# An antibody Fv on a GIY-YIG domain, mutation by mutation

The starting design was an antibody Fv docked against a GIY-YIG catalytic domain-containing protein from Frankiaceae, possibly just one domain of it. All structures and binding outcomes here are computer predictions, drawn from a model's assessment of the interface rather than from experiments.

Target: MADPEGAETLTEEVCRVLRAAPVPAASLVGPQALSVPGGPGLYAWWATPGVLPGVPAAAHPSMSLGLLYVGIAGTSLRQRIVRQHLAANTGSSTFRFTLASHLLAEGGLTPFRKGGKVLLPPAQLAWLRHWQVSYLHVSWVARPDPAEVEAAVIAAMEPPLNGDDNANHPYRQRLRELRAAFRLRADGGGAIGTTP

Starting design: VH: EVQLVQSGAEVKKPGSSVKVSCKASGGNFSDYEYSWVRQAPGQGLEWMGGYFPDGDITNYAQKFQGRVTITADESTSTAYMELSSLRSEDTAVYYCARFAYDDYYSESPDDLIKDYWGQGTLVTVSS VL: DIQMTQSPSSLSASVGDRVTITCRASQSGPYIYNWYQQKPGKAPKLLIYDTSNLQSGVPSRFSGSGSGTDFTLTISSLQPEDFATYYCQQFGPNFITFGQGTKLEIK

Folding the sequences together gives this model.
């Protein structure tokens, strides 16, 4: 329900906190990963300008960053941000799948299918993590029951890489095309010229 | 512990081919990438290419494109490198290697990935 | 392909000296940069991974640094067992490049 008194709504509070202090993904390497809370909440991924050409990332109000993606962790922000979205293969991280779809040519990526999942080889996962560490920031807000506010936050912040979670975003069609091309590459086998 | 054991030294004539084997033990063969690196006498290291069995994915260094073929036999956990149209400058020690990749962002510093190298195979190309 | 230019190609130093070896990549990018030591008749040994991280079992006198296109291996106090050839390596998603090597001789 909207707040009829004009006070900051829960949605507005979450958006404000997600914008307040994004930290470099590089700062979450090793023991510093413990700075991310172990409980539930919401998170946002931000990119330095120009690293994903054509993605309509909304500008951060005070930092030279563009918003890419908003998600939730029902159980652990640390597990979702650090384990899944900085380390897991593309079959276990929609965010990394989506990044790889945009970076297919830049990384010379050669996805393959195993067990119904579309995956990257180990060297390419390492490259993707290094790309994320080099160019991305992350922010979070710890709170119980993040799913209750998720849709409203996504609607308000309009992250371009959320796909079906943000169905009215003008980038949605291009995003779907890139993700489909990534899957198709995995199904086309080891085509000649996988490197430039 | 992981070990990479290569086939023995070979003497070849110019214009012929050589196929070097690299048998891996310790771990699931298909989960890893296997590279080939050569070193001519008194010279530096040259990466030739690599193969990832699970994805059936091969990459070759441009210098060797068209002359090198890298394959594997999953049933024997063995990687192969074949170099064709041999010349005297192909005289070198040929190594197989499984390079370290992807150091997990983890709470434990002991989550390190290690390099593994074969013992090297001397290939001599002479008339 | 990225080229790695290593400097110097050889150098001679005394036990206890501080030694610096440099590498330059032909272009920048989110790549992994490693350093290897190779002694005569042996396979290369990984010393430093991902610019500055010491591999297990490597003495703390070895260190790595760098960013962008410029990378450095430093030995803070040279020991007799450090006689070797050193290589930088760029580890990419589908391509690997070694520098040409630096032969370190101990006076």
């Amino acid at each position: 329900m909207a707040d009829p008194e004009g006070a900051e709504t829960l949605t507005e509070e979450v958006c404000r906190v997600l914008r307040a202090a994004p930290v470099p993904a590089a700062s979450l390497v090793g023991p510093q990963a413990l700075s991310v809370p172990g409980g539930p909440g919401l998170y946002a991924w931000w990119a330095t300008p120009g690293v994903l050409p054509g993605v309509p990332a909304a500008a951060h109000p005070s930092m030279s960053l563009g918003l890419l993606y908003v998600g939730i962790a029902g159980t652990s922000l640390r597990q979702r941000i650090v384990r899944q979205h900085l380390a897991a293969n593309t079959g276990s991280s929609t965010f990394r799948f989506t990044l790889a779809s945009h970076l297919l040519a830049e990384g010379g990526l050669t996805p393959f299918r195993k067990g119904g999942k579309v995956l990257l080889p180990p060297a390419q996962l390492a490259w993707l993590r290094h790309w994320q560490v080099s160019y991305l920031h992350v922010s979070w807000v710890a709170r119980p029951d993040p799913a209750e506010v998720e849709a409203a936050v996504i609607a308000a912040m309009e992250p371009p890489l959320n796909g079906d979670d943000n169905a009215n975003h003008p980038y949605r069609q291009r995003l779907r095309e890139l993700r489909a091309a990534f899957r198709l590459r995995a199904d086309g086998g080891g085509a000649i010229g996988t490197t430039p | 512990e992981v070990q990479l054991v290569q086939s023995g030294a070979e003497v070849k004539k110019p214009g012929s081919s050589v196929k070097v084997s690299c048998k891996a033990s310790g771990g699931n063969f298909s989960d890893y990438e296997y590279s080939w690196v050569r070193q001519a006498p008194g010279q530096g290291l040259e990466w030739m290419g690599g193969y990832f069995p699970d994805g059936d994915i091969t990459n070759y260094a441009q210098k060797f494109q068209g002359r090198v073929t890298i394959t594997a036999d999953e049933s024997t956990s063995t990687a192969y490198m074949e170099l064709s149209s041999l010349r005297s400058e192909d005289t070198a020690v040929y190594y197989c290697a499984r390079f370290a990749y992807d150091d997990y962002y983890s709470e434990s510093p002991d989550d390190l990935i290690k390099d593994y190298w074969g013992q090297g195979t001397l290939v001599t190309v002479s008339s | 392909d990225i080229q790695m230019t290593q400097s110097p190609s050889s150098l001679s130093a005394s036990v206890g000296d501080r030694v610096t070896i440099t590498c330059r990549a032909s272009q920048s990018g989110p790549y992994i940069y490693n350093w290897y030591q190779q002694k005569p008749g042996k396979a290369p040994k990984l010393l430093i991974y991902d610019t500055s991280n010491l591999q297990s079992g490597v003495p703390s006198r070895f260190s790595g640094s760098g960013s962008g296109t410029d990378f450095t291996l430093t030995i803070s106090s040279l020991q007799p067992e450090d006689f070797a050839t050193y290589y930088c390596q760029q580890f990419g998603p589908n391509f690997i490049t070694f520098g040409q090597g630096t032969k370190l001789e101990i006076k």

Numbering runs sequentially along each chain, without an antibody numbering scheme. Binder residues are marked VH or VL.

The Fv lay along the target's helical stretch from Pro122 to Tyr135. CDR-L1 covered the target's Trp127, His130, Trp131 and Tyr135, while CDR-L3 reached from that helix to the target's Gly107 and Gly108. VH Tyr101 in CDR-H3 rested on target Pro122, and CDR-H2 covered a neighboring patch formed by the target's Thr110, Phe112, Lys114 and Pro121.

Each mutant was built on, and compared with, the best design so far, called the working design.

## The CDR-H3 rim and CDR-L1

VH Y105M replaced a CDR-H3 tyrosine that only grazed the target's Gly30, Arg83 and Arg129. The variant was predicted to keep its affinity, and the working design stayed as it was. The methionine settled against target Ala87, apparently trading one marginal contact for another.

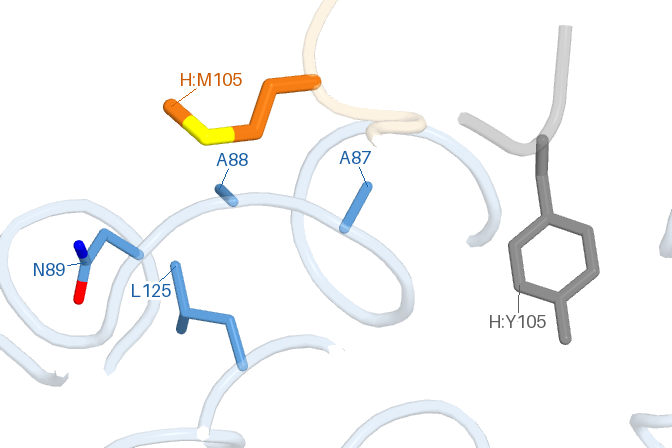
VH Y105M near target Ala87, Ala88, Asn89 and Leu125, with the old binder overlaid on the new pose, the old side chain in gray, the new one in orange and target residues in blue. The close-ups each come from a single predicted structure, whose polar contacts are dashed; the text goes by what most predictions agree on, which may be fewer bonds.

VL Y31D swapped a CDR-L1 tyrosine, which lay against target Trp127, for an acid. With it, the binder's modelled hold loosened, so the tyrosine stayed. The aspartate hydrogen-bonded to Trp127, and VL Asn94 gained a hydrogen bond to target Gln124, but VH Ile57 came off target Thr110 and Phe112. The new polar bonds probably could not repay the lost packing.

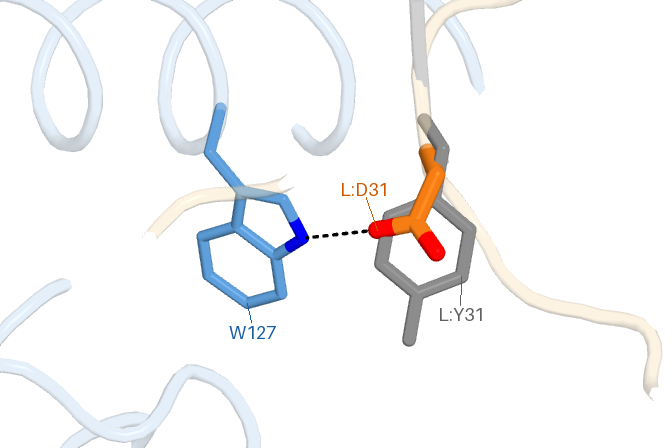
VL Y31D beside target Trp127.

VH D103Y changed a CDR-H3 aspartate that just brushed target Arg129. The computed complex seemed more tightly bound, and this mutant became the working design. The tyrosine also did no more than brush Arg129, so the contacts do not explain the gain.

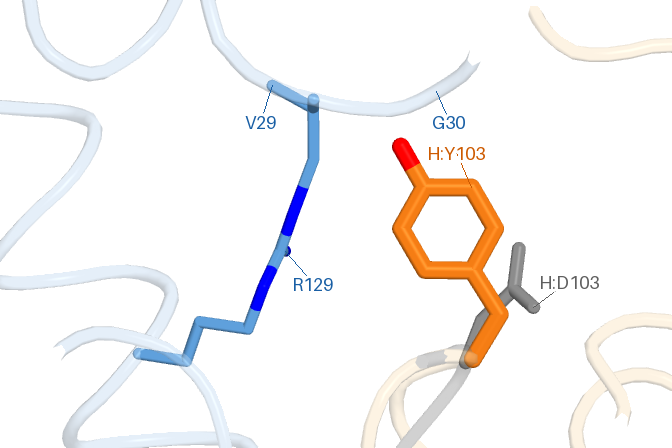
VH D103Y with target Val29, Gly30 and Arg129.

## Both ends of the site

VH D54L and VL I32P came together. VH Asp54 had packed against target Lys114 and formed a salt bridge with it, while VL Ile32 touched target Ala126 and His130. After both mutations, the binder was predicted to hold on more tightly than the working design, and the pair was carried forward.

VH Leu54 gave up the salt bridge but packed on both Phe112 and Lys114 of the target, and VL Pro32 kept only the His130 contact. Nearby, VH Tyr101 picked up target Ala123, VL Phe91 moved from Ala123 to Ala126, and VL Pro30 exchanged its packing on target Trp127 for a backbone hydrogen bond. Leucine may suit an aromatic ring and a lysine's hydrocarbon stem, and proline may stiffen CDR-L1, but neither mutation can be credited alone.

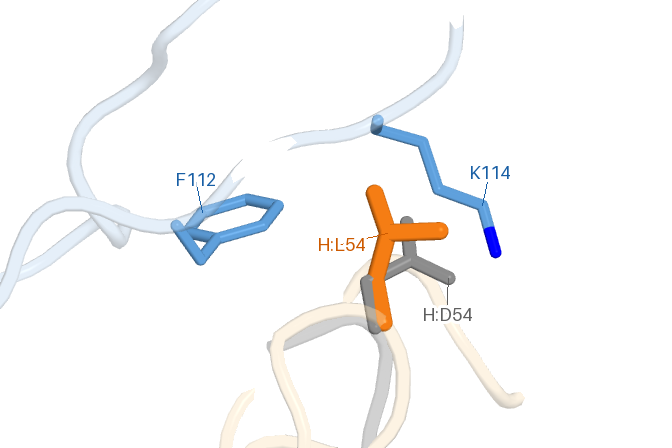
VH D54L against target Phe112 and Lys114.

## The CDR-H3 tyrosines

VH Y105D revisited a tyrosine that, in the updated working design, packed on target Val82 and hydrogen-bonded to target Arg129. This variant's predicted affinity was about the same, and it was not adopted. The aspartate made no lasting contact with the target, which suggests that the tyrosine's interactions were worth little.

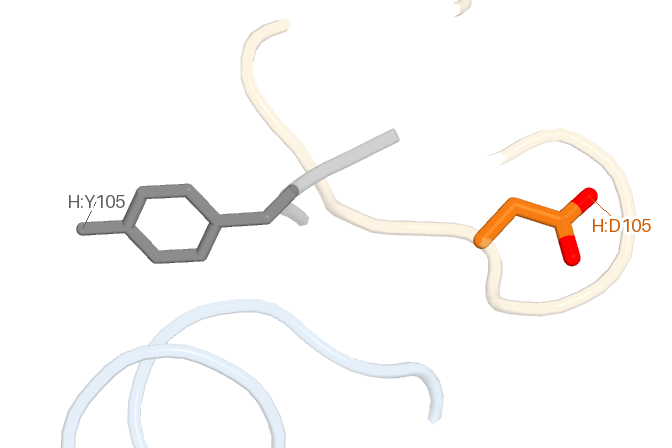
VH Y105D with the old binder overlaid on the new pose and no target residue near enough to draw.

VH Y103T shrank the tyrosine introduced earlier, which by now rested on target Ala126. The modelled grip held about steady, and the working design kept its tyrosine. Threonine only skimmed the target's Ala87, Pro122, Leu125 and Ala126, and VH Ile57 lost target Phe112. A ring therefore seemed unnecessary here, and the earlier gain may have come more from removing the aspartate.

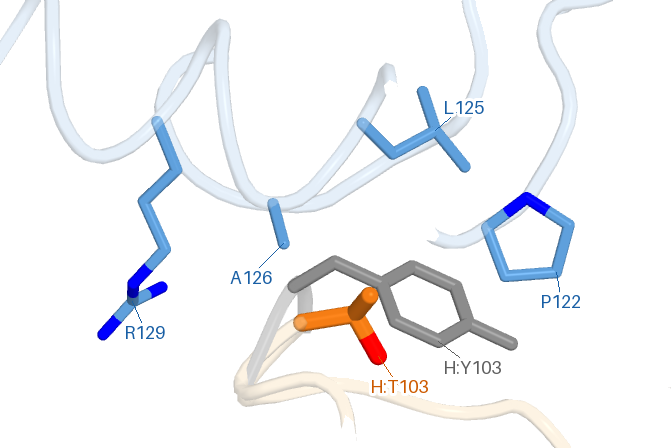
VH Y103T among target Pro122, Leu125, Ala126 and Arg129.

## The light chain on the helix

VL P30Q and VL Y31F altered neighboring residues. The proline had packed on target Trp131 and Tyr135, with its backbone hydrogen-bonded to target Trp127, and the tyrosine had packed on Trp127. With both, the complex seemed far more loosely bound in the prediction, and the mutant was dropped.

VL Phe31 still covered Trp127, but VL Gln30 retained only Tyr135. VL Pro93 lost its packing on target Leu109 and its backbone bond to target Gln124, and VH Ile57 left target Phe112. The proline's removal is the likelier culprit, since a flexible, polar glutamine makes a poor substitute against aromatic rings, though this pairing cannot prove it.

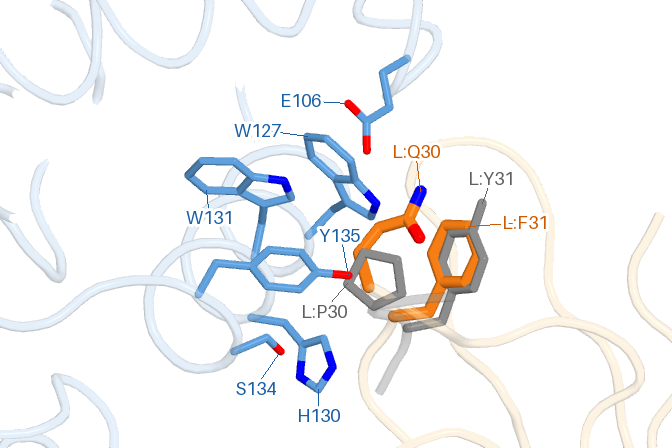
VL P30Q and Y31F with target Glu106, Trp127, His130, Trp131, Ser134 and Tyr135.

VL Y31W and VL F91P changed the tyrosine on target Trp127 and the CDR-L3 phenylalanine on target Ala126. Afterward, the binder was expected to hold on much more loosely than the working design, which was retained.

VL Trp31 still packed on Trp127 and added a backbone hydrogen bond to target His130, but VL Pro91 had no stable contact. The pose shifted, and VL Pro30, VL Pro93 and VH Ile57 each lost an interaction. The bulkier ring, the proline's constraint on CDR-L3, or both could have unseated the binder.

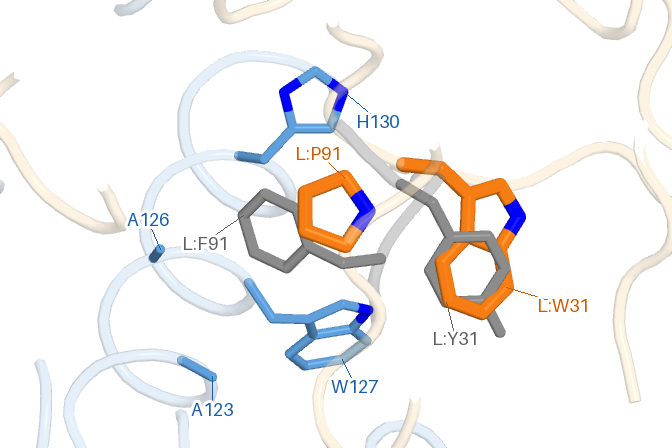
VL Y31W and F91P with target Ala123, Ala126, Trp127 and His130.

## CDR-H1 and CDR-H3

VH E33L and VH Y105R replaced a CDR-H1 glutamate that scarcely reached target Ala123 and the tyrosine contacting target Val82 and Arg129. The variant lost a great deal of predicted affinity and was set aside.

VH Leu33 was just as marginal at Ala123, and VH Arg105 found no steady partner. The pose moved, rearranging the contacts of VL Pro30 and VL Phe91 and taking VH Ile57 off target Phe112. Methionine and aspartate had been tolerated at VH 105, so losing the tyrosine was probably not the problem. Arginine may have been repelled by the target's nearby arginines, or the glutamate may have supported the binder's own loops.

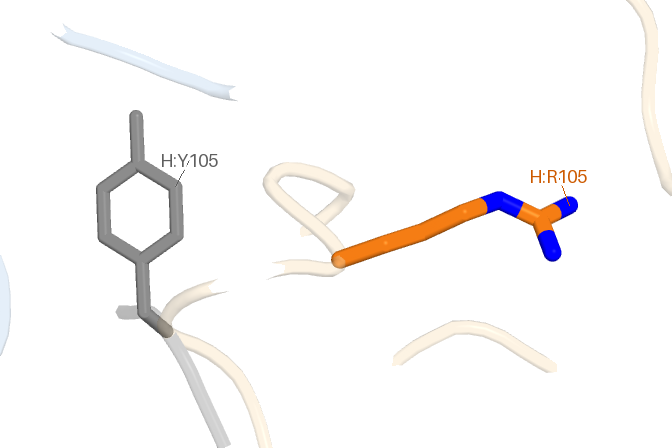
VH Y105R with the old binder overlaid on the new pose and no target residue in drawing range.

VH P109Y changed a CDR-H3 proline that had no consistent contact with the target. The binder's computed hold stayed much the same, and the mutation was not kept. The tyrosine did not engage the target either, so its extra surface presumably went unused.

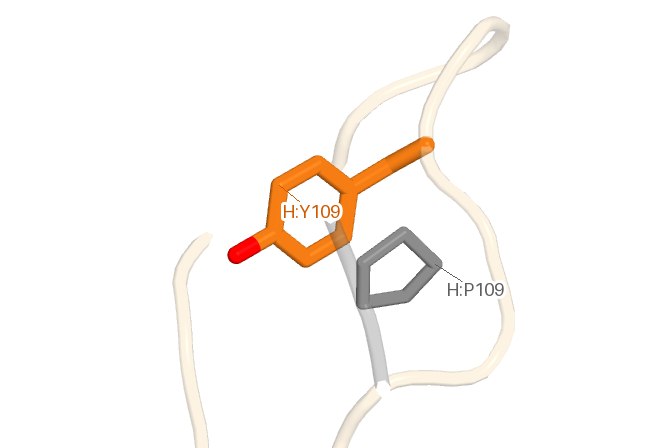
VH P109Y with the old binder overlaid on the new pose and no target residue close enough to show.

## CDR-H2 and the edges of the site

VH F52L replaced the phenylalanine nestled against target Phe112, Pro121 and Pro122. The modelled complex seemed much more loosely bound, so the phenylalanine remained. Leucine touched the same residues, yet VL Pro30 lost its bond to target Trp127 and VL Pro93 came off target Leu109. A flat aromatic face probably fits these rings better than a branched side chain does, and may help seat the whole Fv.

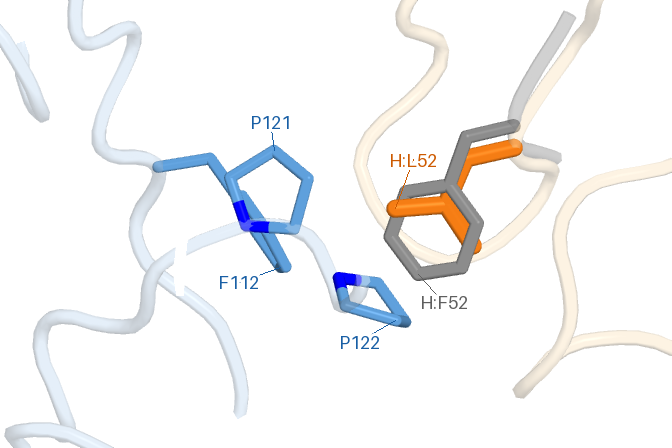
VH F52L against target Phe112, Pro121 and Pro122.

VH Y105L and VL D50P removed the tyrosine at target Val82 and Arg129, along with a CDR-L2 aspartate hydrogen-bonded to target His130. The binder was predicted to hold on about as tightly as the working design, which went unchanged.

VH Leu105 made a backbone hydrogen bond to target Arg83, VL Pro50 hardly met His130, and VL Pro30 lost its bond to target Trp127. The lost hydrogen bonds appeared dispensable, although opposing effects of the two mutations could have cancelled.

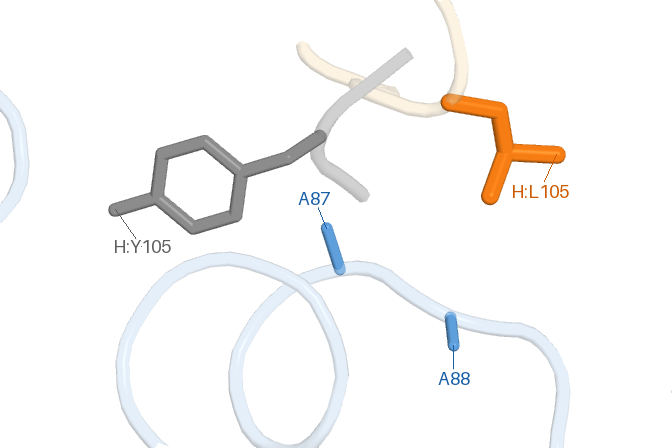
VH Y105L near target Ala87 and Ala88, with the old binder overlaid on the new pose.

VH I57V trimmed an isoleucine that spanned target Thr110, Phe112 and Pro121. The variant kept roughly the same predicted affinity and was not carried forward. Valine reached only Thr110. Meanwhile VL Asn94 gained hydrogen bonds to target Gln124 and the backbone of target Gly107, as VL Pro93 lost its hold on target Leu109 and its bond to Gln124. Either the isoleucine's extra reach mattered little or this reshuffle made up for it.

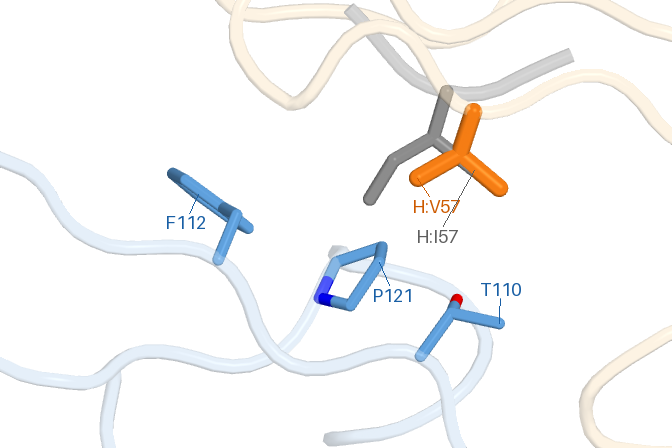
VH I57V with target Thr110, Phe112 and Pro121.

## The aromatic face under CDR-L1

VL P30G removed the proline ring that lay on target Trp131 and Tyr135 while its backbone bonded to target Trp127. Without it, the predicted hold loosened, and the proline was kept.

Glycine preserved the backbone bond, and VL Gly29 added another to Trp127, but the packing on Trp131 and Tyr135 disappeared. The pose shifted, with VH Tyr101 leaving target Ala126 and VL Pro93 leaving target Gly107 and Leu109. Together with the glutamine mutant, this suggests that proline supplied useful packing and rigidity.

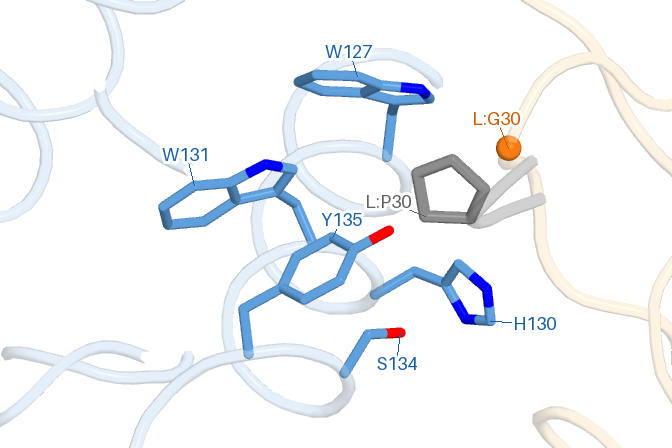
VL P30G with target Trp127, His130, Trp131, Ser134 and Tyr135.

## What this target wants from a binder

The best design overall carried VH D54L, VH D103Y and VL I32P. It was predicted to bind better than the starting design, with a confidently modelled interface.

Final design: VH: EVQLVQSGAEVKKPGSSVKVSCKASGGNFSDYEYSWVRQAPGQGLEWMGGYFPLGDITNYAQKFQGRVTITADESTSTAYMELSSLRSEDTAVYYCARFAYDYYYSESPDDLIKDYWGQGTLVTVSS VL: DIQMTQSPSSLSASVGDRVTITCRASQSGPYPYNWYQQKPGKAPKLLIYDTSNLQSGVPSRFSGSGSGTDFTLTISSLQPEDFATYYCQQFGPNFITFGQGTKLEIK

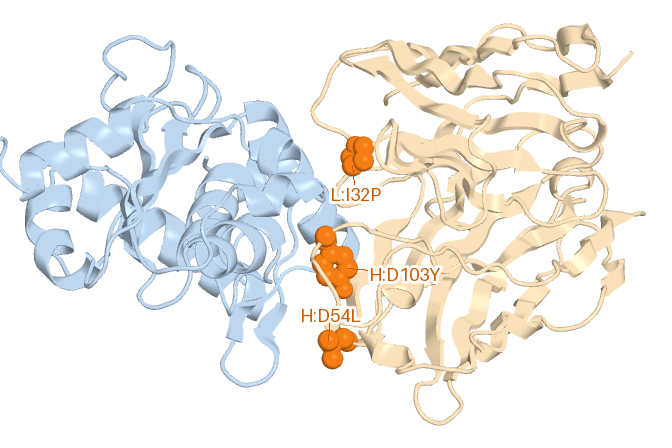
The whole final complex, with the target in pale blue, the binder in pale orange and side chains that differ from the start as orange spheres.

The predictions favor rings packed on rings at two patches. VH 52 preferred phenylalanine to leucine against target Phe112, Pro121 and Pro122. Across the site, they favor proline at VL 30 on target Trp131 and Tyr135, and tyrosine at VL 31 on target Trp127. VH Leu54 and VL Pro32 are supported as a pair, and VH 103 did well with an uncharged tyrosine or threonine.

The rim looks more forgiving. VH 57 accepted valine, VH 109 accepted tyrosine, and VH 105 took several side chains, none with a predicted gain.

The predictions argue against aspartate at VH 103 or VL 31, and against combining VL Y31W with F91P or VH E33L with Y105R. They also discourage giving up ring packing for hydrogen bonds, which did not make up the difference at either VL 30 or VL 31.